# An antibody Fv on the surface of a BrnT family toxin

The surface covered by this antibody Fv lies around the C-terminal helix and tail of its target, a BrnT family toxin from Pseudomonadota. It extends over neighbouring strands and loops, where leucines sit among charged side chains. Every structure and ranking described here comes from computation, not from experiment.

Target sequence: MELEYDHDKDVRNLAKHGVSLAEASRLESDTLLAWEDRRKHYGEPRMAGLALMNDRLYSVVHVERGARRRIISLRKANRREVNRYASEN

Starting design: VH: EVQLVQSGAEVKKPGESLKISCKGSGYSFSKFQVGWVRQMPGKGLEWMGMILLVMSFIRYSPSFQGQVTISADKSITTAYLQWSSLKASDTAMYYCARKRHLRGSLTLDPWGQGTLVTVSS VL: DIVMTQTPLSSPVTLGQPASISCRSSQSLVKSGGSNRLSWLQQRPGQPPRLLIYKVSERFSGVPDRFSGSGAGTDFTLKISRVEAEDVGVYYCMQSLQVPLTFGGGTKVEIK

Antibody residues carry the prefix H: for the heavy chain or L: for the light chain, and residues without a prefix belong to the target. Numbering runs sequentially along each chain and follows no antibody convention. Each mutant is made from, and compared with, the incumbent, meaning the best design so far.

## The target's helix and its surroundings

The first mutant combines H:serine 30 to threonine, H:phenylalanine 57 to tyrosine and L:valine 99 to alanine. In the starting design, H:Ser30 in CDR-H1 grazes Asp55. H:Phe57 in CDR-H2 lies against Val82, Asn83 and Ala86 of the helix, and L:Val99 in CDR-L3 rests on Ser87.

This mutant ranks lower and is set aside. Its modelled placement on the target is too uncertain to reveal new contacts. An added hydroxyl or a shortened side chain could disturb packing along the helix, but the three changes cannot be judged separately.

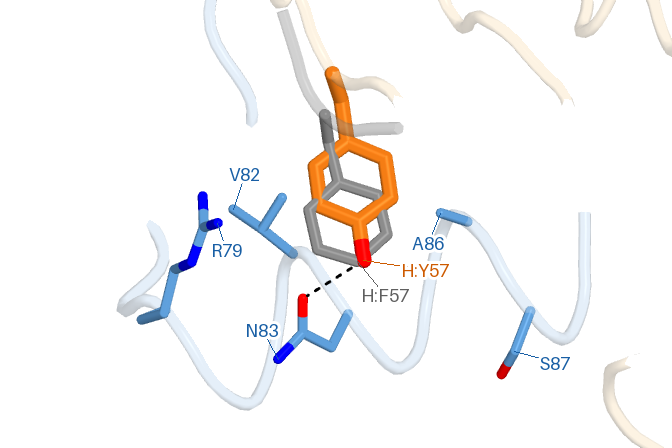
H:phenylalanine 57 to tyrosine, with the old side chain in gray, the new one in orange, and target residues including Val82, Asn83 and Ala86 in blue. Here and below, any dashes link polar atoms that lie close in one sampled model; some don't hold up in repeat predictions, and the text doesn't count them.

Another combination joins H:lysine 31 to valine, H:lysine 99 to histidine and H:glycine 104 to asparagine. H:Lys31 in CDR-H1 lies against Glu28 and Leu52 and forms a salt bridge with the glutamate. In CDR-H3, H:Lys99 hydrogen bonds to the backbone of Ala86, while H:Gly104 just reaches Asn89.

Predicted binding is about the same, so the incumbent stays. H:Val31 has no lasting contact, H:His99 only brushes Ala86, and the packing of H:Leu52 on Tyr85 and of H:Val54 on the target's Leu52 disappears. H:Asn104, however, settles against Leu33 and Ala34 and hydrogen bonds to the Ala34 backbone. The gains may offset the losses.

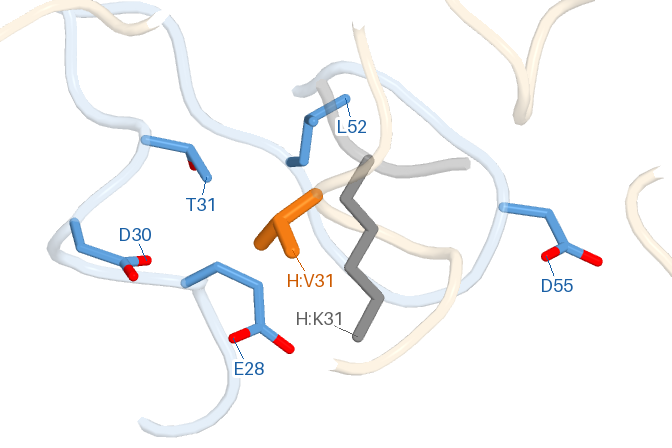
H:lysine 31 to valine, shown with target residues Glu28, Asp30, Thr31, Leu52 and Asp55.

The change H:glutamine 33 to aspartate alters a CDR-H1 residue that makes only glancing contact with Tyr85 and Ala86.

The mutant scores below the incumbent and is dropped. No reliable bound arrangement emerges. One possible reason is that aspartate brings a charge close to an uncharged part of the helix, where nothing would repay the cost of shedding its water.

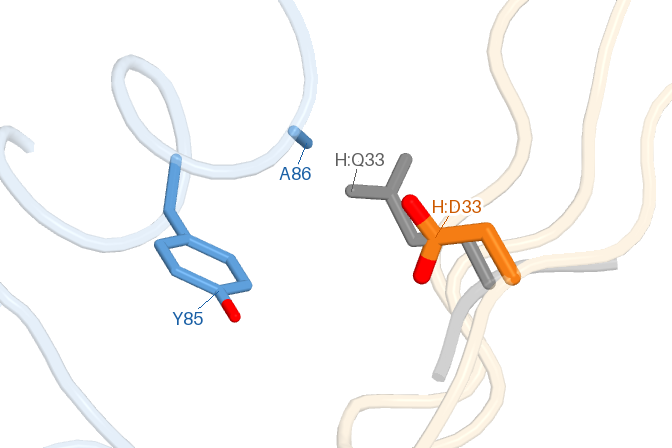
H:glutamine 33 to aspartate beside target residues Tyr85 and Ala86.

## The light-chain loops

In CDR-L3, L:serine 96 to threonine adds a methyl group to a residue that scarcely meets Asn89, the last residue of the target chain.

This mutant is predicted to bind far more tightly and becomes the incumbent. The backbone of L:Thr96 now hydrogen bonds to Asn89, and its neighbour L:Leu97 gains a main-chain hydrogen bond to the Asn89 backbone. Because both bonds use the antibody's backbone, the side chain probably acts indirectly, through the way the loop sits against the tail.

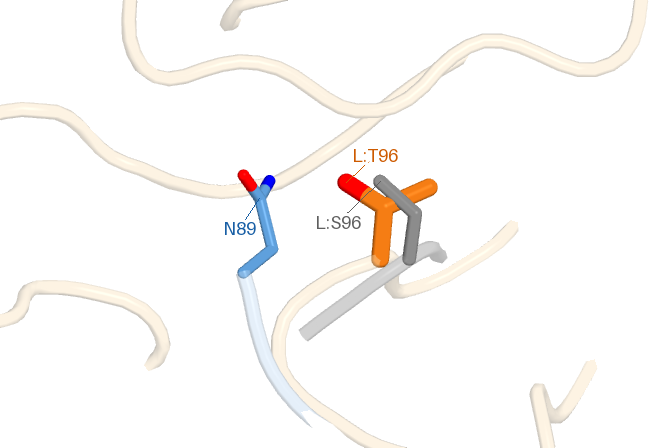
L:serine 96 to threonine beside target residue Asn89.

In CDR-L1, L:glycine 33 to leucine places a large hydrophobic side chain at a position that lightly touches Arg38.

Predicted binding is weaker, and the glycine is kept. L:Leu33 does pack against Trp35, so the contacts do not explain the loss. An added hydrophobic contact is no guarantee of a better design.

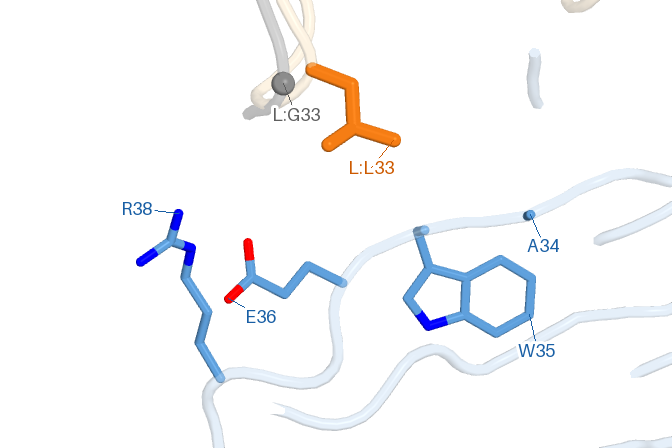
L:glycine 33 to leucine, shown with target residues Ala34, Trp35, Glu36 and Arg38.

## From the helix to the tail

The change H:phenylalanine 57 to asparagine replaces the ring covering Val82, Asn83 and Ala86 with a small polar amide.

The mutant ranks far lower and is discarded. H:Asn57 still meets Val82 and makes a hydrogen bond to Asn83, but it no longer covers Ala86. Elsewhere, H:Met55 leaves Arg56, H:Arg59 loses its hydrogen bond to Ser87, and L:Arg37 stops packing against Asn89. This face of the helix seems to prefer a nonpolar partner, whose removal may unsettle other parts of the interface.

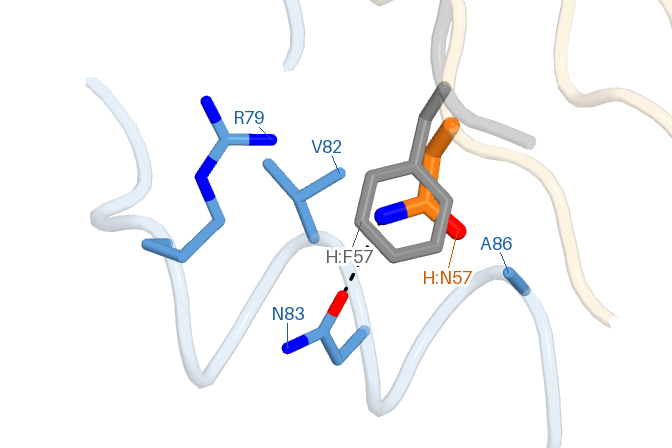
H:phenylalanine 57 to asparagine, shown with target residues Arg79, Val82, Asn83 and Ala86.

Next comes L:arginine 37 to histidine in CDR-L1. The arginine lies against Asn89 and hydrogen bonds to its backbone.

The mutant scores about level with the incumbent, which is retained. L:His37 keeps the packing but lacks the hydrogen bond. Meanwhile, the backbone of H:Leu106 gains a hydrogen bond to Asn89, and L:Lys31 loses its packing there. The tail appears able to exchange one polar partner for another at little cost.

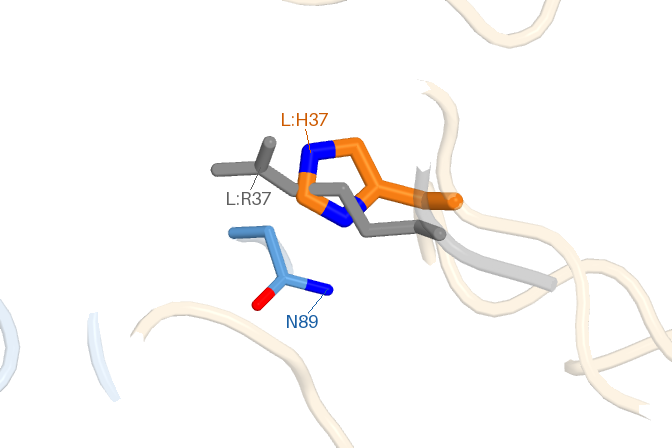
L:arginine 37 to histidine beside target residue Asn89.

A heavy-chain mutant carries H:methionine 50 to valine, H:phenylalanine 57 to serine and H:histidine 101 to methionine. H:Met50 rests on Ala86, and H:Phe57 on Val82, Asn83 and Ala86. H:His101 in CDR-H3 contacts the target's Leu33, Tyr85 and Asn89 and hydrogen bonds to the Tyr85 backbone.

It is predicted to bind far more weakly and is not kept. The complex cannot be modelled with confidence. Two of the changes remove nonpolar bulk from over the helix, and the third removes a ring capable of hydrogen bonding, so any or all of them could contribute.

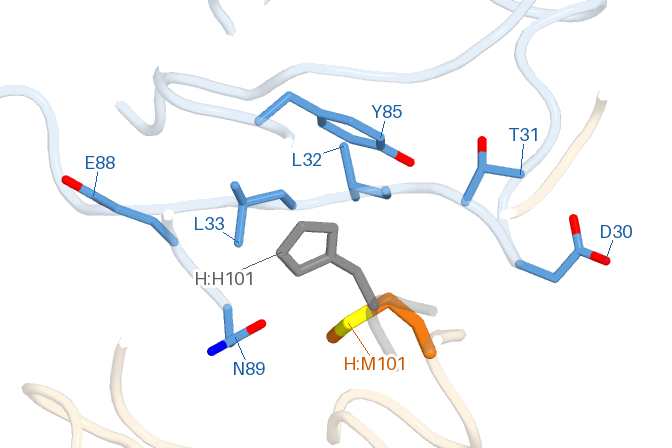
H:histidine 101 to methionine, shown with target residues including Leu33, Tyr85, Glu88 and Asn89.

## Around the tail and the rim

The change H:serine 105 to aspartate introduces a negative charge at a CDR-H3 position in marginal contact with Asn89.

This mutant scores far below the incumbent, so the serine stays. H:Asp105 finds no stable partner, and L:Arg37 loses its packing against Asn89. Repulsion is a plausible cause, since the tail carries Glu88 and the end of the chain.

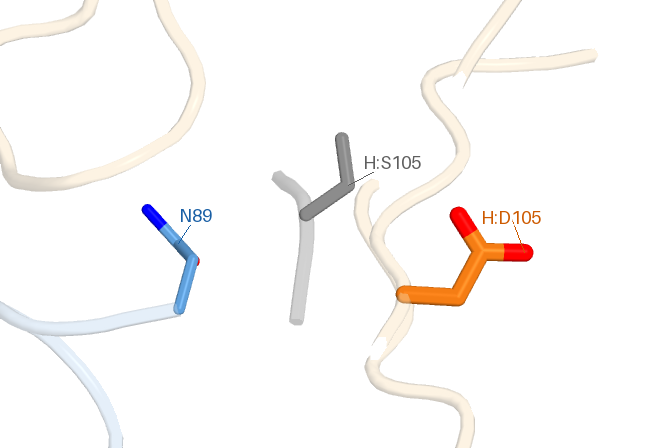
H:serine 105 to aspartate beside target residue Asn89.

Back in CDR-L1, L:glycine 33 to isoleucine puts a beta-branched side chain where the glycine skims Arg38.

The ranking is essentially unchanged, and the incumbent remains. L:Ile33 leans on Trp35, as leucine did. The contacts do not show why the two isomers fare differently, but neither turns this contact into an advantage.

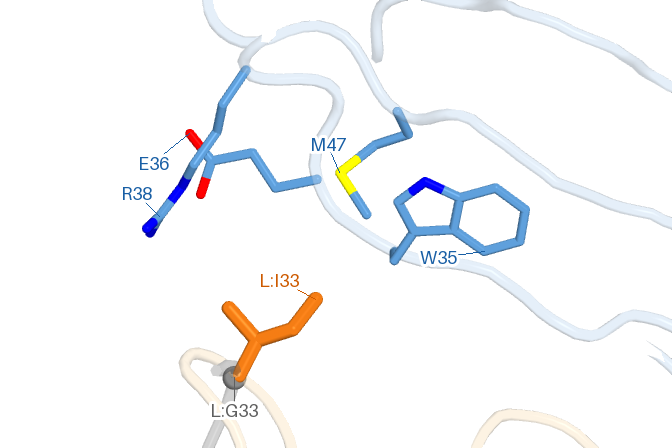
L:glycine 33 to isoleucine, shown with target residues Trp35, Glu36, Arg38 and Met47.

The change L:threonine 96 to alanine strips the hydroxyl and the branch from a residue whose backbone hydrogen bonds to Asn89.

Predicted binding holds about steady, and threonine is carried forward. L:Ala96 makes the same backbone bond, which suggests that the position of the main chain matters more than any group peculiar to threonine. Why serine supports that arrangement less well remains unclear.

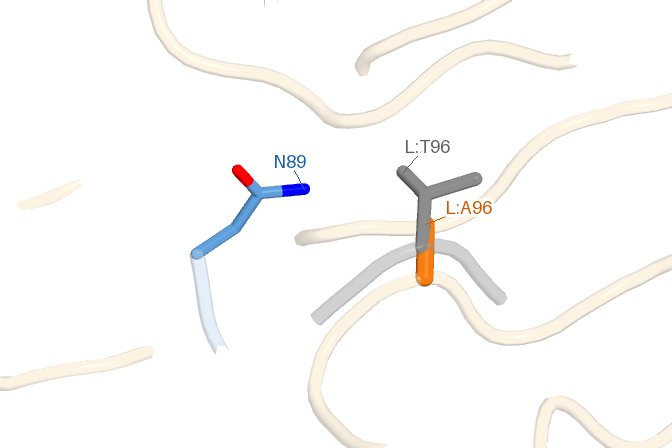
L:threonine 96 to alanine beside target residue Asn89.

One position along, L:leucine 97 to serine alters the residue whose main chain pairs with the backbone of Asn89.

The mutant ranks far lower, and the leucine is kept. There is no dependable model of its contacts. Serine has the same backbone atoms to offer, so the leucine side chain may help hold CDR-L3 in a shape that presents them to the tail.

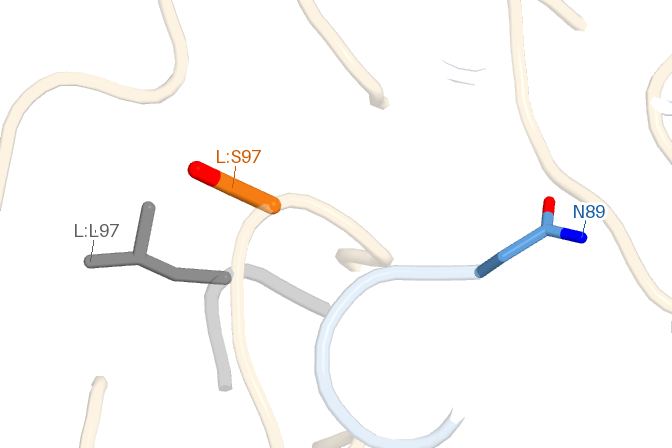
L:leucine 97 to serine beside target residue Asn89.

## The heavy-chain loops

In CDR-H2, H:methionine 55 to glutamate exchanges a flexible nonpolar side chain for an acidic one of similar length. The methionine lies against Arg56 and Val82.

Predicted binding is stronger, making this mutant the incumbent. H:Glu55 forms a salt bridge with Arg56, hydrogen bonds to the backbone of the target's Leu57, and packs against that leucine and Val82. H:Val54 also gains contact with Arg56, although L:Lys31 loses its packing on Asn89. Glutamate probably suits the site because its carboxylate finds both a positive charge and a backbone donor while contact with Val82 survives.

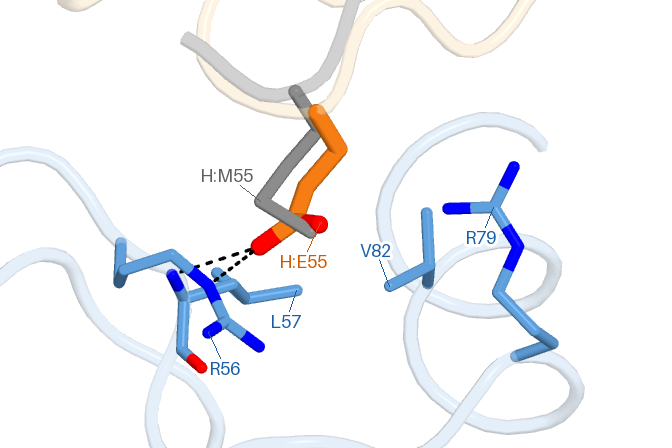
H:methionine 55 to glutamate, shown with target residues Arg56, Leu57, Arg79 and Val82.

The change H:serine 105 to histidine brings a ring to the CDR-H3 position that just brushes Asn89.

The two designs rank about equally, and the serine remains. H:His105 likewise makes only slight contact with Asn89. Tolerance of this larger, mostly neutral residue suggests that the trouble with aspartate lies in its charge more than its size.

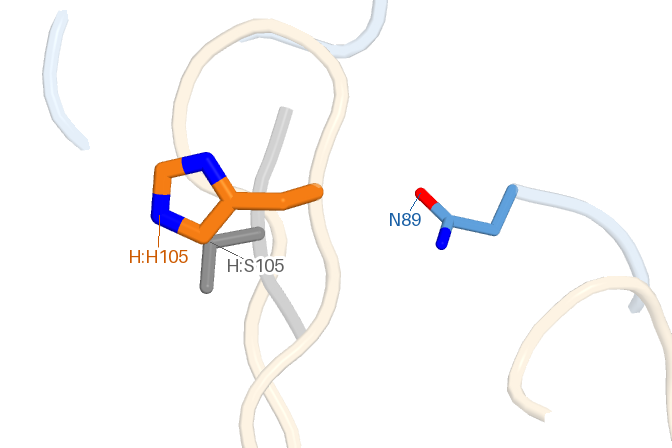
H:serine 105 to histidine beside target residue Asn89.

Another mutant combines H:serine 28 to arginine, H:phenylalanine 57 to leucine and H:histidine 101 to tyrosine. H:Ser28 in CDR-H1 has no consistent contact with the target, whereas H:Phe57 covers Val82, Asn83 and Ala86. In this incumbent, H:His101 touches the target's Leu33 and Tyr85 and hydrogen bonds to the Tyr85 backbone.

The mutant scores above the incumbent and replaces it. H:Arg28 forms salt bridges with Glu28 and Asp55, while H:Leu57 keeps a nonpolar contact with Val82 alone. H:Tyr101 preserves the histidine's contacts and adds packing on Asn89 and a hydrogen bond to the Glu88 backbone. Charge pairing and the longer reach of tyrosine may both help, but no single change can be given the credit.

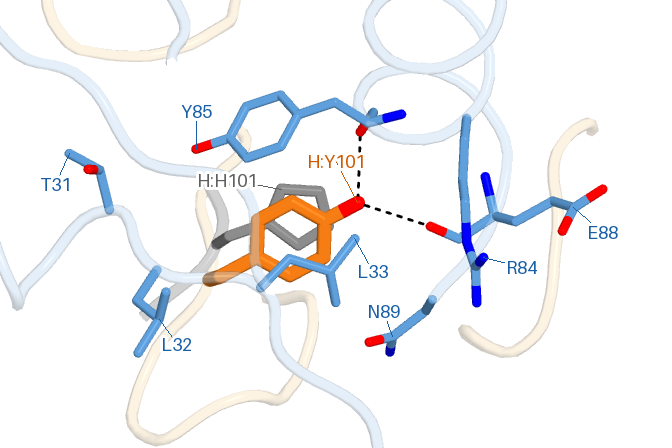
H:histidine 101 to tyrosine, shown with target residues including Leu33, Tyr85, Glu88 and Asn89.

## The interface as a whole

The best design overall carries L:serine 96 to threonine, H:methionine 55 to glutamate, H:serine 28 to arginine, H:phenylalanine 57 to leucine and H:histidine 101 to tyrosine. It ranks far higher than the starting design, and its interface is predicted with confidence.

Final design: VH: EVQLVQSGAEVKKPGESLKISCKGSGYRFSKFQVGWVRQMPGKGLEWMGMILLVESLIRYSPSFQGQVTISADKSITTAYLQWSSLKASDTAMYYCARKRYLRGSLTLDPWGQGTLVTVSS VL: DIVMTQTPLSSPVTLGQPASISCRSSQSLVKSGGSNRLSWLQQRPGQPPRLLIYKVSERFSGVPDRFSGSGAGTDFTLKISRVEAEDVGVYYCMQTLQVPLTFGGGTKVEIK

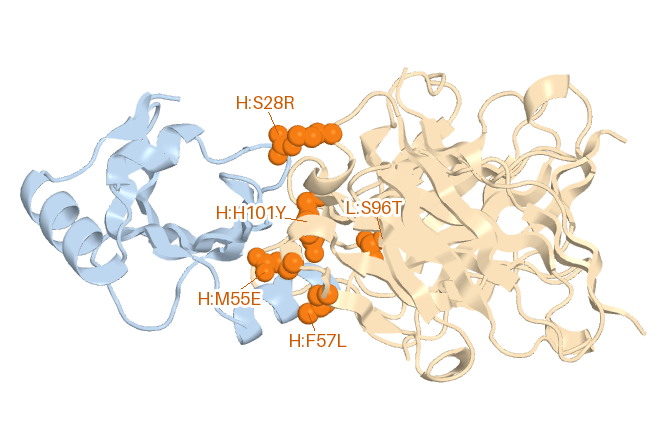
The whole final complex, with the target in pale blue, the binder in pale orange and the side chains that differ from the start as orange spheres.

The predictions favor a binder that holds the target's tail through backbone hydrogen bonds from CDR-L3. Threonine or alanine serves at L:96, alongside leucine at L:97, while H:Leu106 and L:Arg37 pack around Asn89. Over the helix, the favored design offers nonpolar side chains at H:50, H:52 and H:57. It also has a ring at H:101 that can both pack and hydrogen bond to the target's backbone.

Charges are favored where they have partners. The clearest case is glutamate at H:55 facing Arg56. The best design also sets H:Arg28 and H:Lys31 against the acidic patch of Glu28, Asp30 and Asp55, though neither is tested alone.

The predictions argue against aspartate at H:33 or H:105, a small polar residue at H:57, and serine at L:96 or L:97. Hydrophobic bulk at L:33 reaches Trp35 but brings no predicted gain, and with leucine it carries a cost.